A protein surface that mixes oily side chains with charged and polar ones poses a chemical problem. A binder gains by shielding the oily parts from water, but pays for any polar group it buries without a partner. The target here, a post-transcriptional regulator from Marinococcus, presents such a mixture on a largely helical face.

The target sequence is: MEKEWEEWKPVVYPALESKVKEFESLGYKNIHINEIWEMSIRQMKKHQDAPALHTIVQTILHMKAHDYMQQKTIESYKRIEEKKNYDDALEDILAQVSGNVAEKVD

The starting design is a helical minibinder of 76 residues: PSEEERFKALVELAMKDPEKFEEVYDEEGDEADEELYAAGDDPKKQKIQFAKLMKVADFLQRVRQKAMELLKAAAN

Modelled complex:
């Protein structure tokens, strides 16, 4: 029976902590273990790597700060775009309601 | 060379040539990771080799941290 990805997280947690310390020692801030973990899973799934201790640890420890910060920036843009899309949808709904009210006044 | 001598030499390298230090970091990490792979499916060997890999990483990160502290002190 294979472990699920989340069952591996506590096993390899020392490697995740080590990567956070690595990025902090290079001067980077706002380093989050969960983001490192998600990036590692994404990379392993992209390369169709089987979940094994060696593979997971190698993926975590070979992650470079530039790649982490680049991915963090990309995810930030996605969240801004999703917020904008939600706000635009809400604005359209409110405009539709306001337009109906104005028509009735007339 | 003693652990202290190696530490001092690596701190000096990290201060003078940080790109070269990062190559050493990656090479030593790769060597330790190959030992973890060689442990195969043996949980006892896996635990031992993972602990060794983490000790290598911790040592090299302490080198980097010390080098950064000295560089910051010199800049002030």
């Amino acid at each position: 029976m294979e472990k699920e990805w989340e069952e591996w997280k506590p096993v390899v947690y020392p490697a995740l902590e080590s990567k956070v310390k690595e990025f902090e020692s290079l001067g980077y801030k706002n380093i989050h273990i969960n983001e490192i973990w998600e990036m590692s899973i994404r990379q392993m799934k992209k390369h169709q790597d089987a979940p094994a201790l060696h593979t997971i640890v190698q993926t975590i420890l070979h992650m470079k700060a530039h790649d982490y910060m680049q991915q963090k920036t990309i995810e930030s843009y996605k969240r801004i775009e999703e917020k904008k899309n939600y706000d635009d949808a809400l604005e359209d709904i409110l405009a539709q309601v306001s337009g109906n009210v104005a028509e009735k006044v007339d | 060379p003693s652990e202290e001598e190696r530490f001092k030499a690596l701190v000096e390298l990290a201060m003078k040539d940080p790109e070269k230090f990062e190559e050493v970091y990656d090479e030593e990490g790769d060597e330790a990771d190959e030992e973890l792979y060689a442990a195969g499916d043996d949980p006892k060997k896996q635990k031992i080799q993972f602990a060794k890999l983490m000790k290598v990483a911790d040592f090299l990160q302490r080198v980097r941290q010390k080098a950064m502290e000295l560089l910051k002190a010199a800049a002030n």

Each trial makes one mutation in the binder and compares the result with the baseline, meaning the best design so far. All structures and binding effects are computed rather than measured, so they may be mistaken.

Is binding preserved with Q to D at position 49? No, it is predicted to weaken. The binder's Q49, in helix 3, has no lasting contact with the target, and the variant cannot be placed reliably, so contacts do not explain the loss. Aspartate's poor fit in helices is one possible cause.

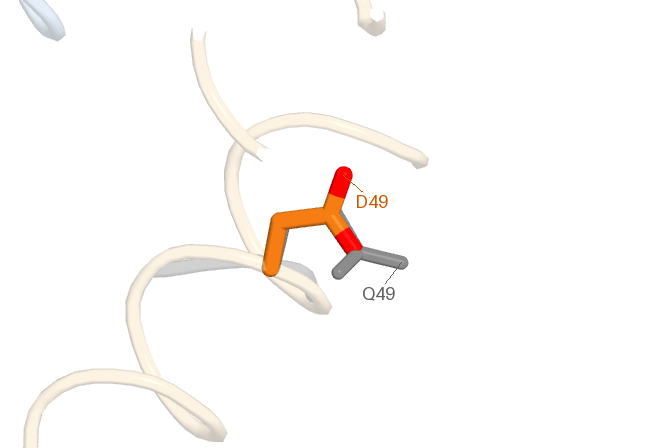
Q to D at position 49, with the old side chain gray and the new one orange; target residues, blue in close-ups, are too distant to appear here. In every panel, a dashed line is a polar contact in that particular model; the text counts only contacts that most of the models share.

Does L to K at position 36 strengthen the binder's hold? No, predicted binding gets weaker. From helix 2, the binder's L36 nestles against the target's L53, H54 and V57. With lysine, no dependable bound arrangement emerges, plausibly because a charge is costly to bury in this mostly oily patch.

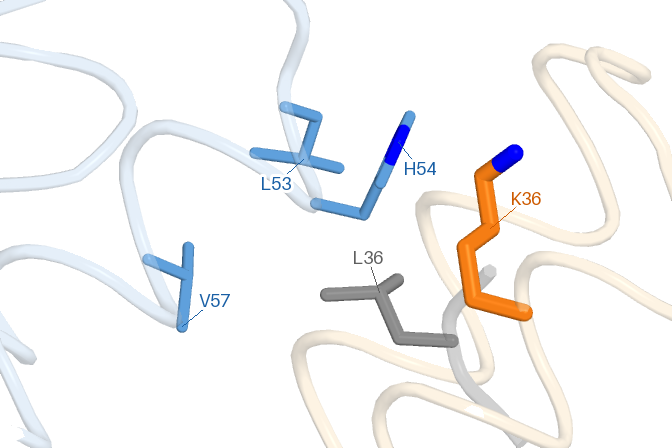
L to K at position 36, beside the target's L53, H54 and V57.

Which binds more strongly, the baseline or the variant with A to K at position 75? Neither, as they look equivalent in the prediction. This position lies at the far end of helix 3, where neither side chain engages the target, and the added charge probably stays in water.

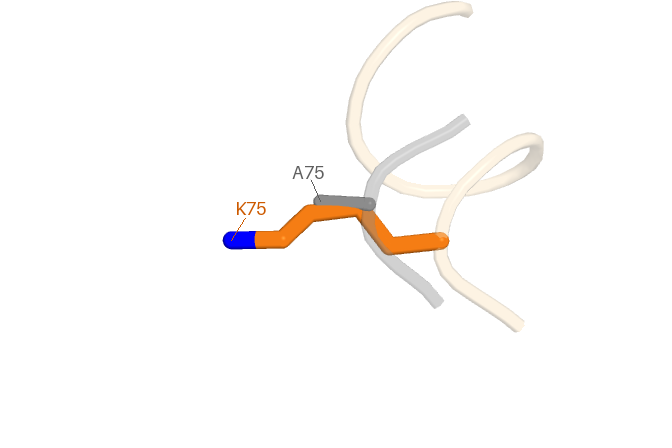
A to K at position 75, with no target residue near enough to draw.

Would Q to N at position 61 make any difference to binding? Yes, the variant is predicted to bind far more strongly, and it becomes the baseline. In helix 3, glutamine hydrogen-bonds to the backbone and side chain of the target's S18 and rests against S18 and E22. Asparagine keeps both bonds and the E22 contact but no longer presses on S18. Being one carbon shorter, it may make the same bonds with less crowding, though the contacts hardly account for so large a gain.

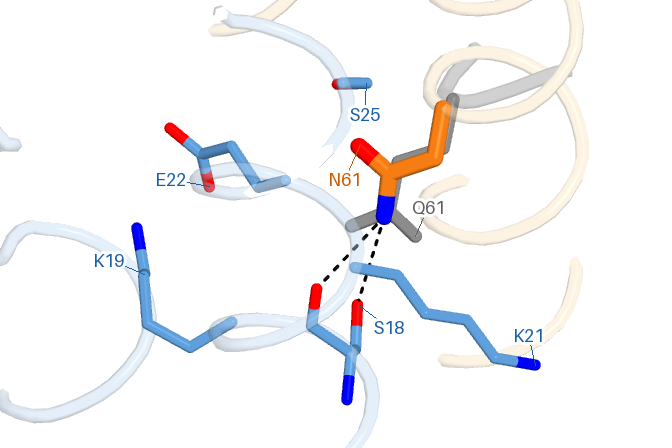
Q to N at position 61, with the target's S18, K21 and E22.

Does binding survive G to R at position 29? Yes, it is predicted to improve, and the mutation is carried forward. Glycine offers the target nothing from this spot in helix 2. Arginine forms a salt bridge with the target's E22, lies against its L61 and hydrogen-bonds to that residue's backbone. These gains seem to outweigh two costs: the target's positive K19 and K64 are nearby, and the binder's D26 loses its salt bridge to that same K64. Replacing glycine may also steady the helix.

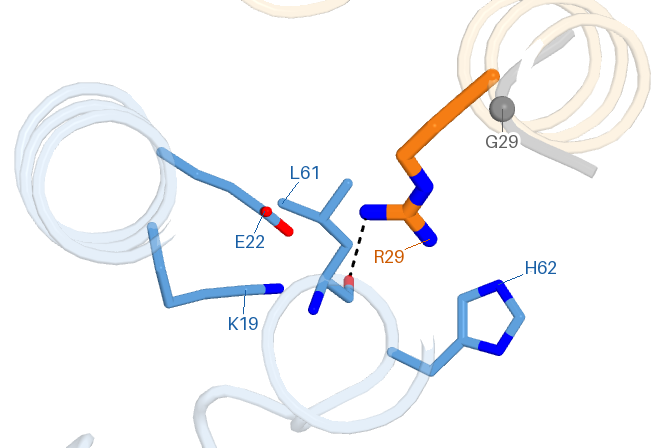
G to R at position 29, among the target's K19, E22, L61 and H62.

Does L to Y at position 53 tighten the grip? No, predicted binding stays roughly where it was, so leucine remains. The binder's L53, in helix 3, touches the target's L61, and tyrosine reaches V57 as well. Other contacts shift both ways: the binder's D33, for example, trades the target's Q58 for H62, while the binder's M54 leaves the target's L61. The gains and losses may cancel.

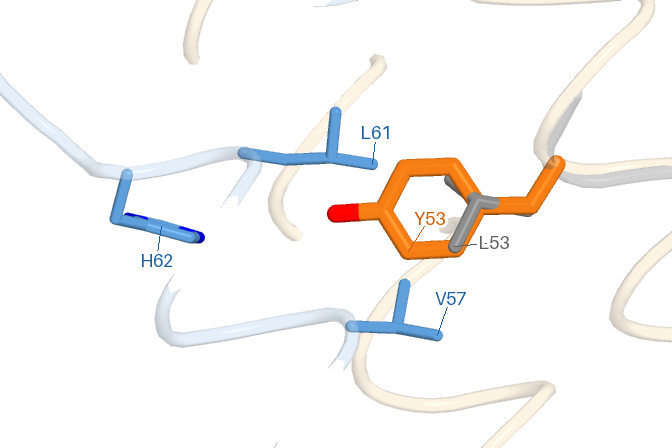
L to Y at position 53, near the target's V57, L61 and H62.

How does R to A at position 64 rank against the baseline? The baseline is predicted to bind more strongly. The binder's R64, in helix 3, hydrogen-bonds to the target's S25 and lies along S25 and L26, whereas alanine only grazes S25. Contacts gained elsewhere, including the restored salt bridge from binder D26 to target K64, apparently cannot replace arginine's reach and polar tip.

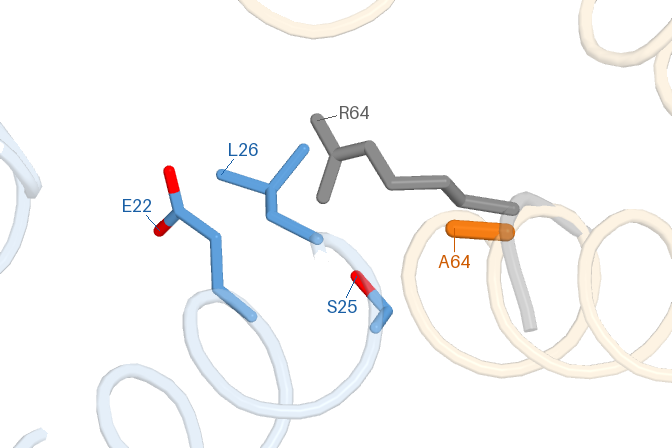
R to A at position 64, facing the target's E22, S25 and L26.

Would M to N at position 54 change how well the binder holds on? Yes, it is expected to hold more weakly. Methionine extends from helix 3 across the target's P14, A15 and L61, while asparagine reaches only P14. A short polar amide is probably a poor cover for these nonpolar residues.

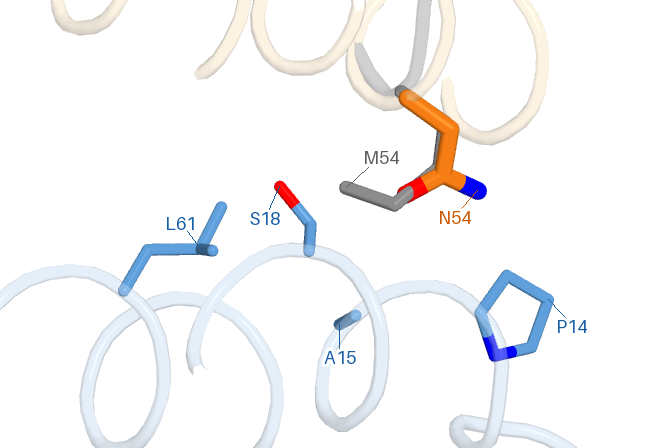
M to N at position 54, with the target's P14, A15, S18 and L61.

Is binding maintained with Q to K at position 65? Yes, the prediction is essentially unchanged. Glutamine in helix 3 leans on the target's S25, and lysine only brushes it, which suggests that this contact contributes little.

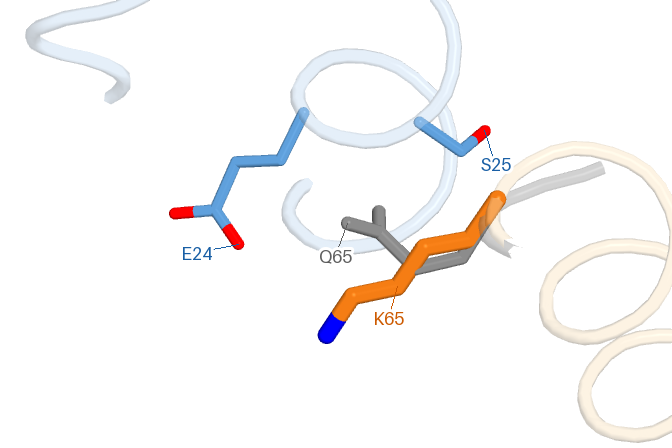
Q to K at position 65, next to the target's E24 and S25.

Does Q to M at position 65 strengthen binding? No, computed binding stays about level. Methionine keeps the contact with the target's S25 and adds E24, while the binder's D33 slips off the target's Q58. Laying an oily side chain on polar residues probably earns little.

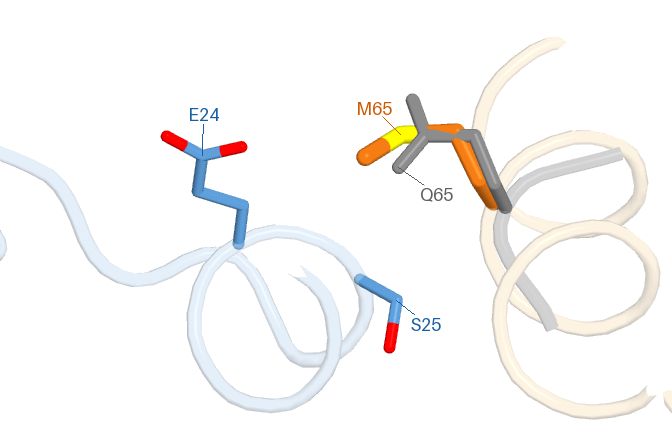
Q to M at position 65, alongside the target's E24 and S25.

Which holds the target better, the baseline or L to S at position 36? The baseline does, according to the prediction. Leucine sits against the target's H54 and V57, but serine scarcely reaches H54, and the binder's Q46 also loses the target's L53. Since both lysine and serine fare worse, this position seems to need hydrophobic bulk.

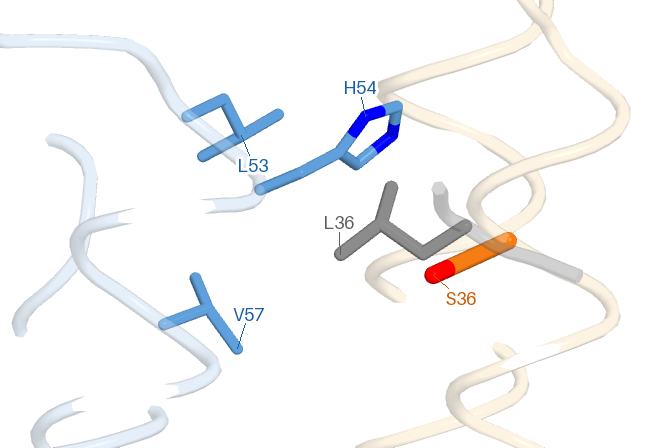
L to S at position 36, opposite the target's L53, H54 and V57.

Would Q to G at position 65 alter binding? No, essentially no difference is predicted. Contact with the target's S25 becomes marginal, and the binder's D33 again parts from the target's Q58. Even removing the side chain is tolerated, so glutamine, which stays in the baseline, appears to carry little load.

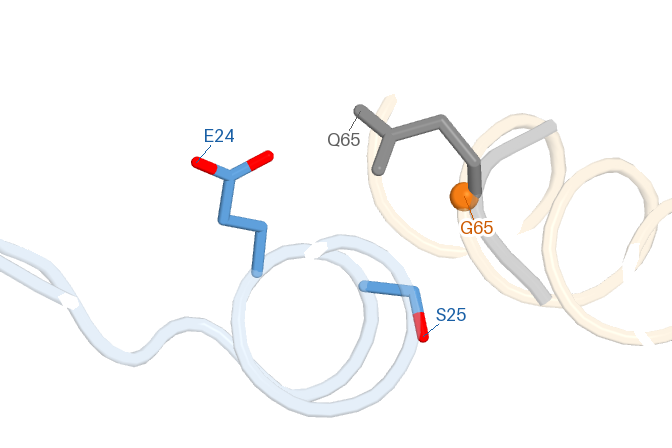
Q to G at position 65, with the target's E24 and S25.

Is binding preserved with M to G at position 68? Yes, modelled binding is much the same. This helix 3 methionine only skims the target's S25 in the baseline, so glycine presumably gives up little in losing that contact. Methionine is retained.

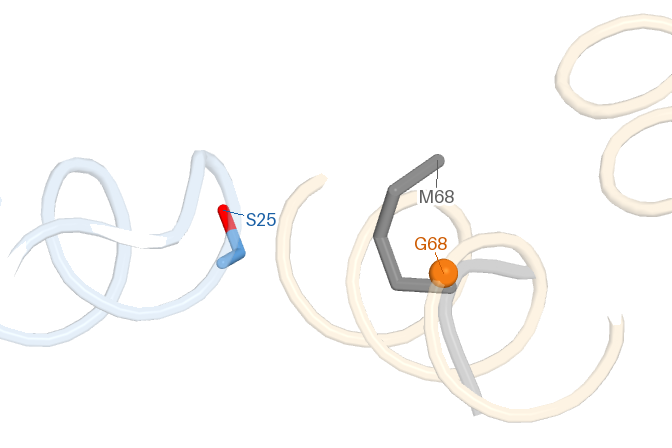
M to G at position 68, near the target's S25.

Does D to N at position 30 improve the hold? No, it is predicted to stay about the same, and aspartate remains. Asparagine drops the hydrogen bond from this helix 2 position to the target's H62, and the binder's D33 loses the target's Q58. A hydrogen bond can be worth little when water can substitute for it, which may be the case here.

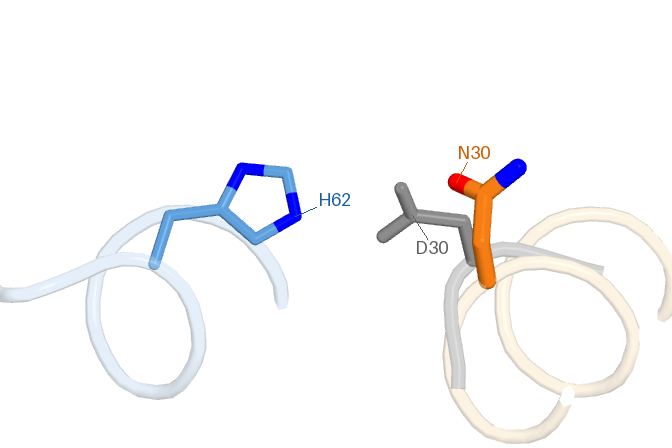
D to N at position 30, beside the target's H62.

Which is stronger, L to W at position 53 or the baseline? The baseline, by a wide predicted margin. Tryptophan still meets the target's L61, but the binder's R29 loses its hydrogen bond to that residue's backbone, and the binder's M54 loses touch with it too. A new hydrogen bond from binder D33 to target H62 does not compensate. Tyrosine is tolerated here, so the larger double ring may be more than its neighbours can accommodate.

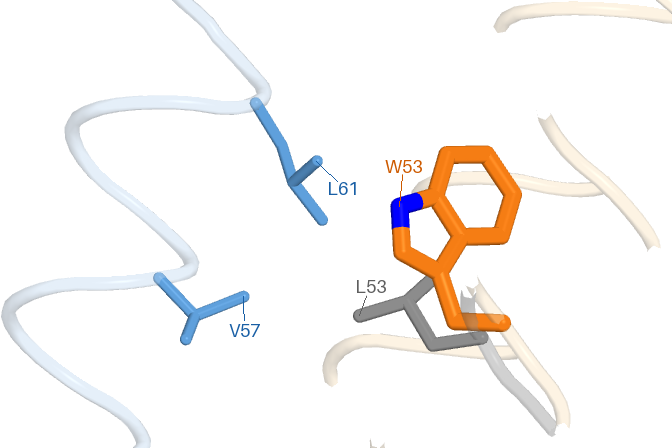
L to W at position 53, against the target's V57 and L61.

Would D to L at position 33 leave the binder binding any differently? Yes, it is predicted to bind more strongly, and this becomes the baseline. Aspartate in helix 2 touches only the target's Q58, whereas leucine spreads over V57, Q58 and H62. The binder's M68 also picks up the target's L26. Replacing a charge with a hydrophobic surface seems to pay, even though binder R29 loses its salt bridge to target E22 and binder M54 loses target L61.

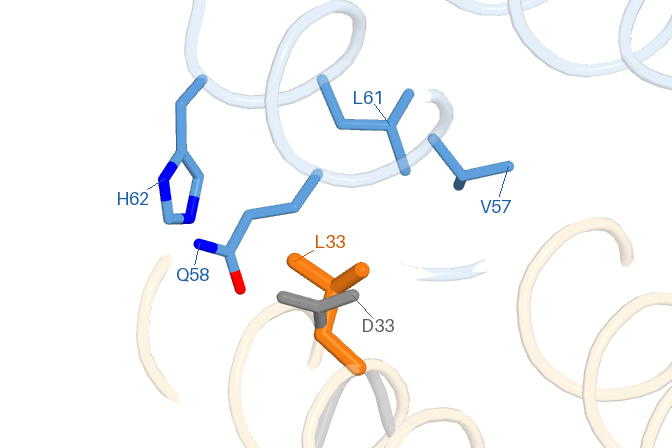
D to L at position 33, among the target's V57, Q58, L61 and H62.

Does binding hold up with Y to K at position 37? Yes, it is essentially preserved in the prediction, and the baseline stands. Both side chains reach from helix 2 to the target's H54, so lysine's carbon chain may stand in for the ring. The binder's Q65 loses the target's S25 at no evident cost.

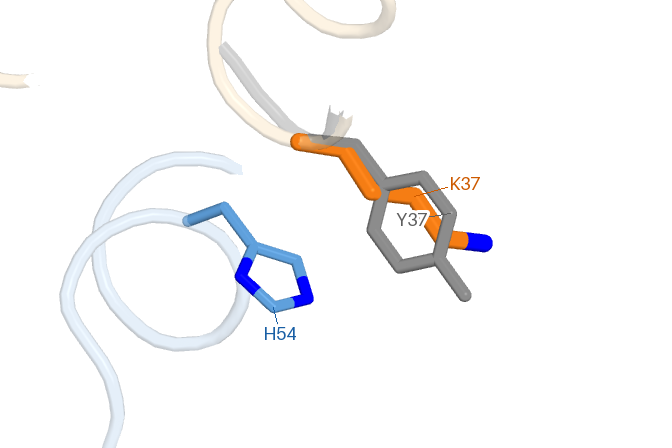
Y to K at position 37, next to the target's H54.

Does L to R at position 53 strengthen the interaction? No, predicted binding gets far weaker. Leucine's contact with the target's L61 disappears, and arginine finds no lasting partner. The binder's R29 also loses its hydrogen bond to the backbone of target L61, as it does with tryptophan, while nearby packing reshuffles. A long, charged side chain probably suits this oily spot poorly and disturbs its neighbours.

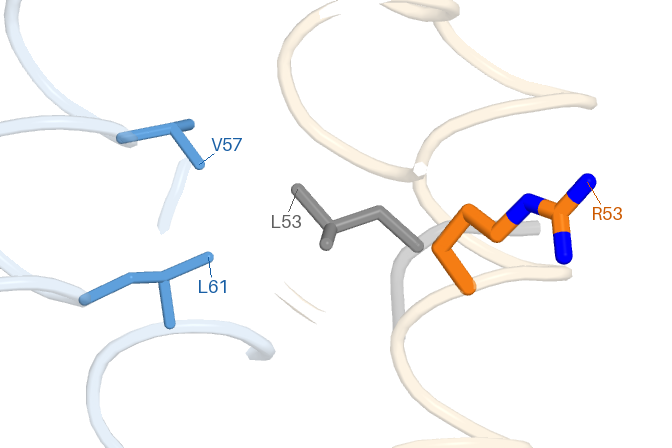
L to R at position 53, facing the target's V57 and L61.

The best design overall combines Q to N at position 61, G to R at position 29 and D to L at position 33, and it is predicted to bind far more strongly than the start.

Its sequence is: PSEEERFKALVELAMKDPEKFEEVYDEERDEALEELYAAGDDPKKQKIQFAKLMKVADFLNRVRQKAMELLKAAAN

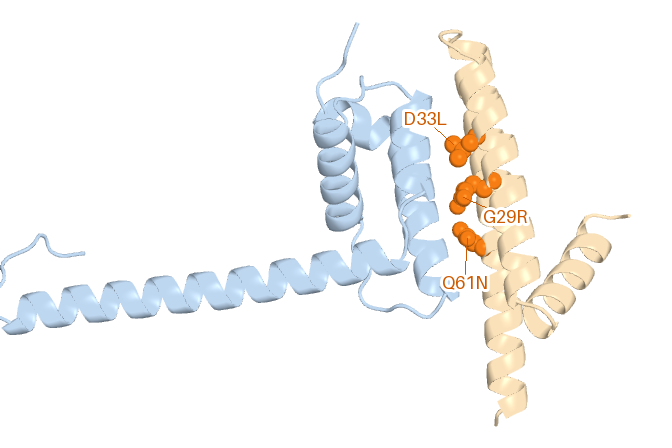
The final complex, with the target pale blue, the binder pale orange and the side chains that differ from the start as orange spheres.

What does this target want from a binder? The predictions favor a hydrophobic centre built from helices 2 and 3. Leucines at binder positions 33 and 36 cover the target's surface around V57, leucine at binder position 53 meets the target's L61, and methionine at position 54 covers the target's P14 and A15. The binder's F50 also lies across the target's V12, P14, A15 and V57, though no trial tests it.

Around that centre, they favor polar side chains of suitable length: a short asparagine at position 61 to bond with the backbone of target S18, arginine at 29 to reach the backbone of target L61, and arginine at 64 for target S25 and L26. Binder positions 30, 37, 65, 68 and 75 tolerate the substitutions tried. The predictions disfavor lysine or serine at 36, asparagine at 54, alanine at 64, aspartate at 49 and, most sharply, the bulk of tryptophan or the charge of arginine at binder position 53.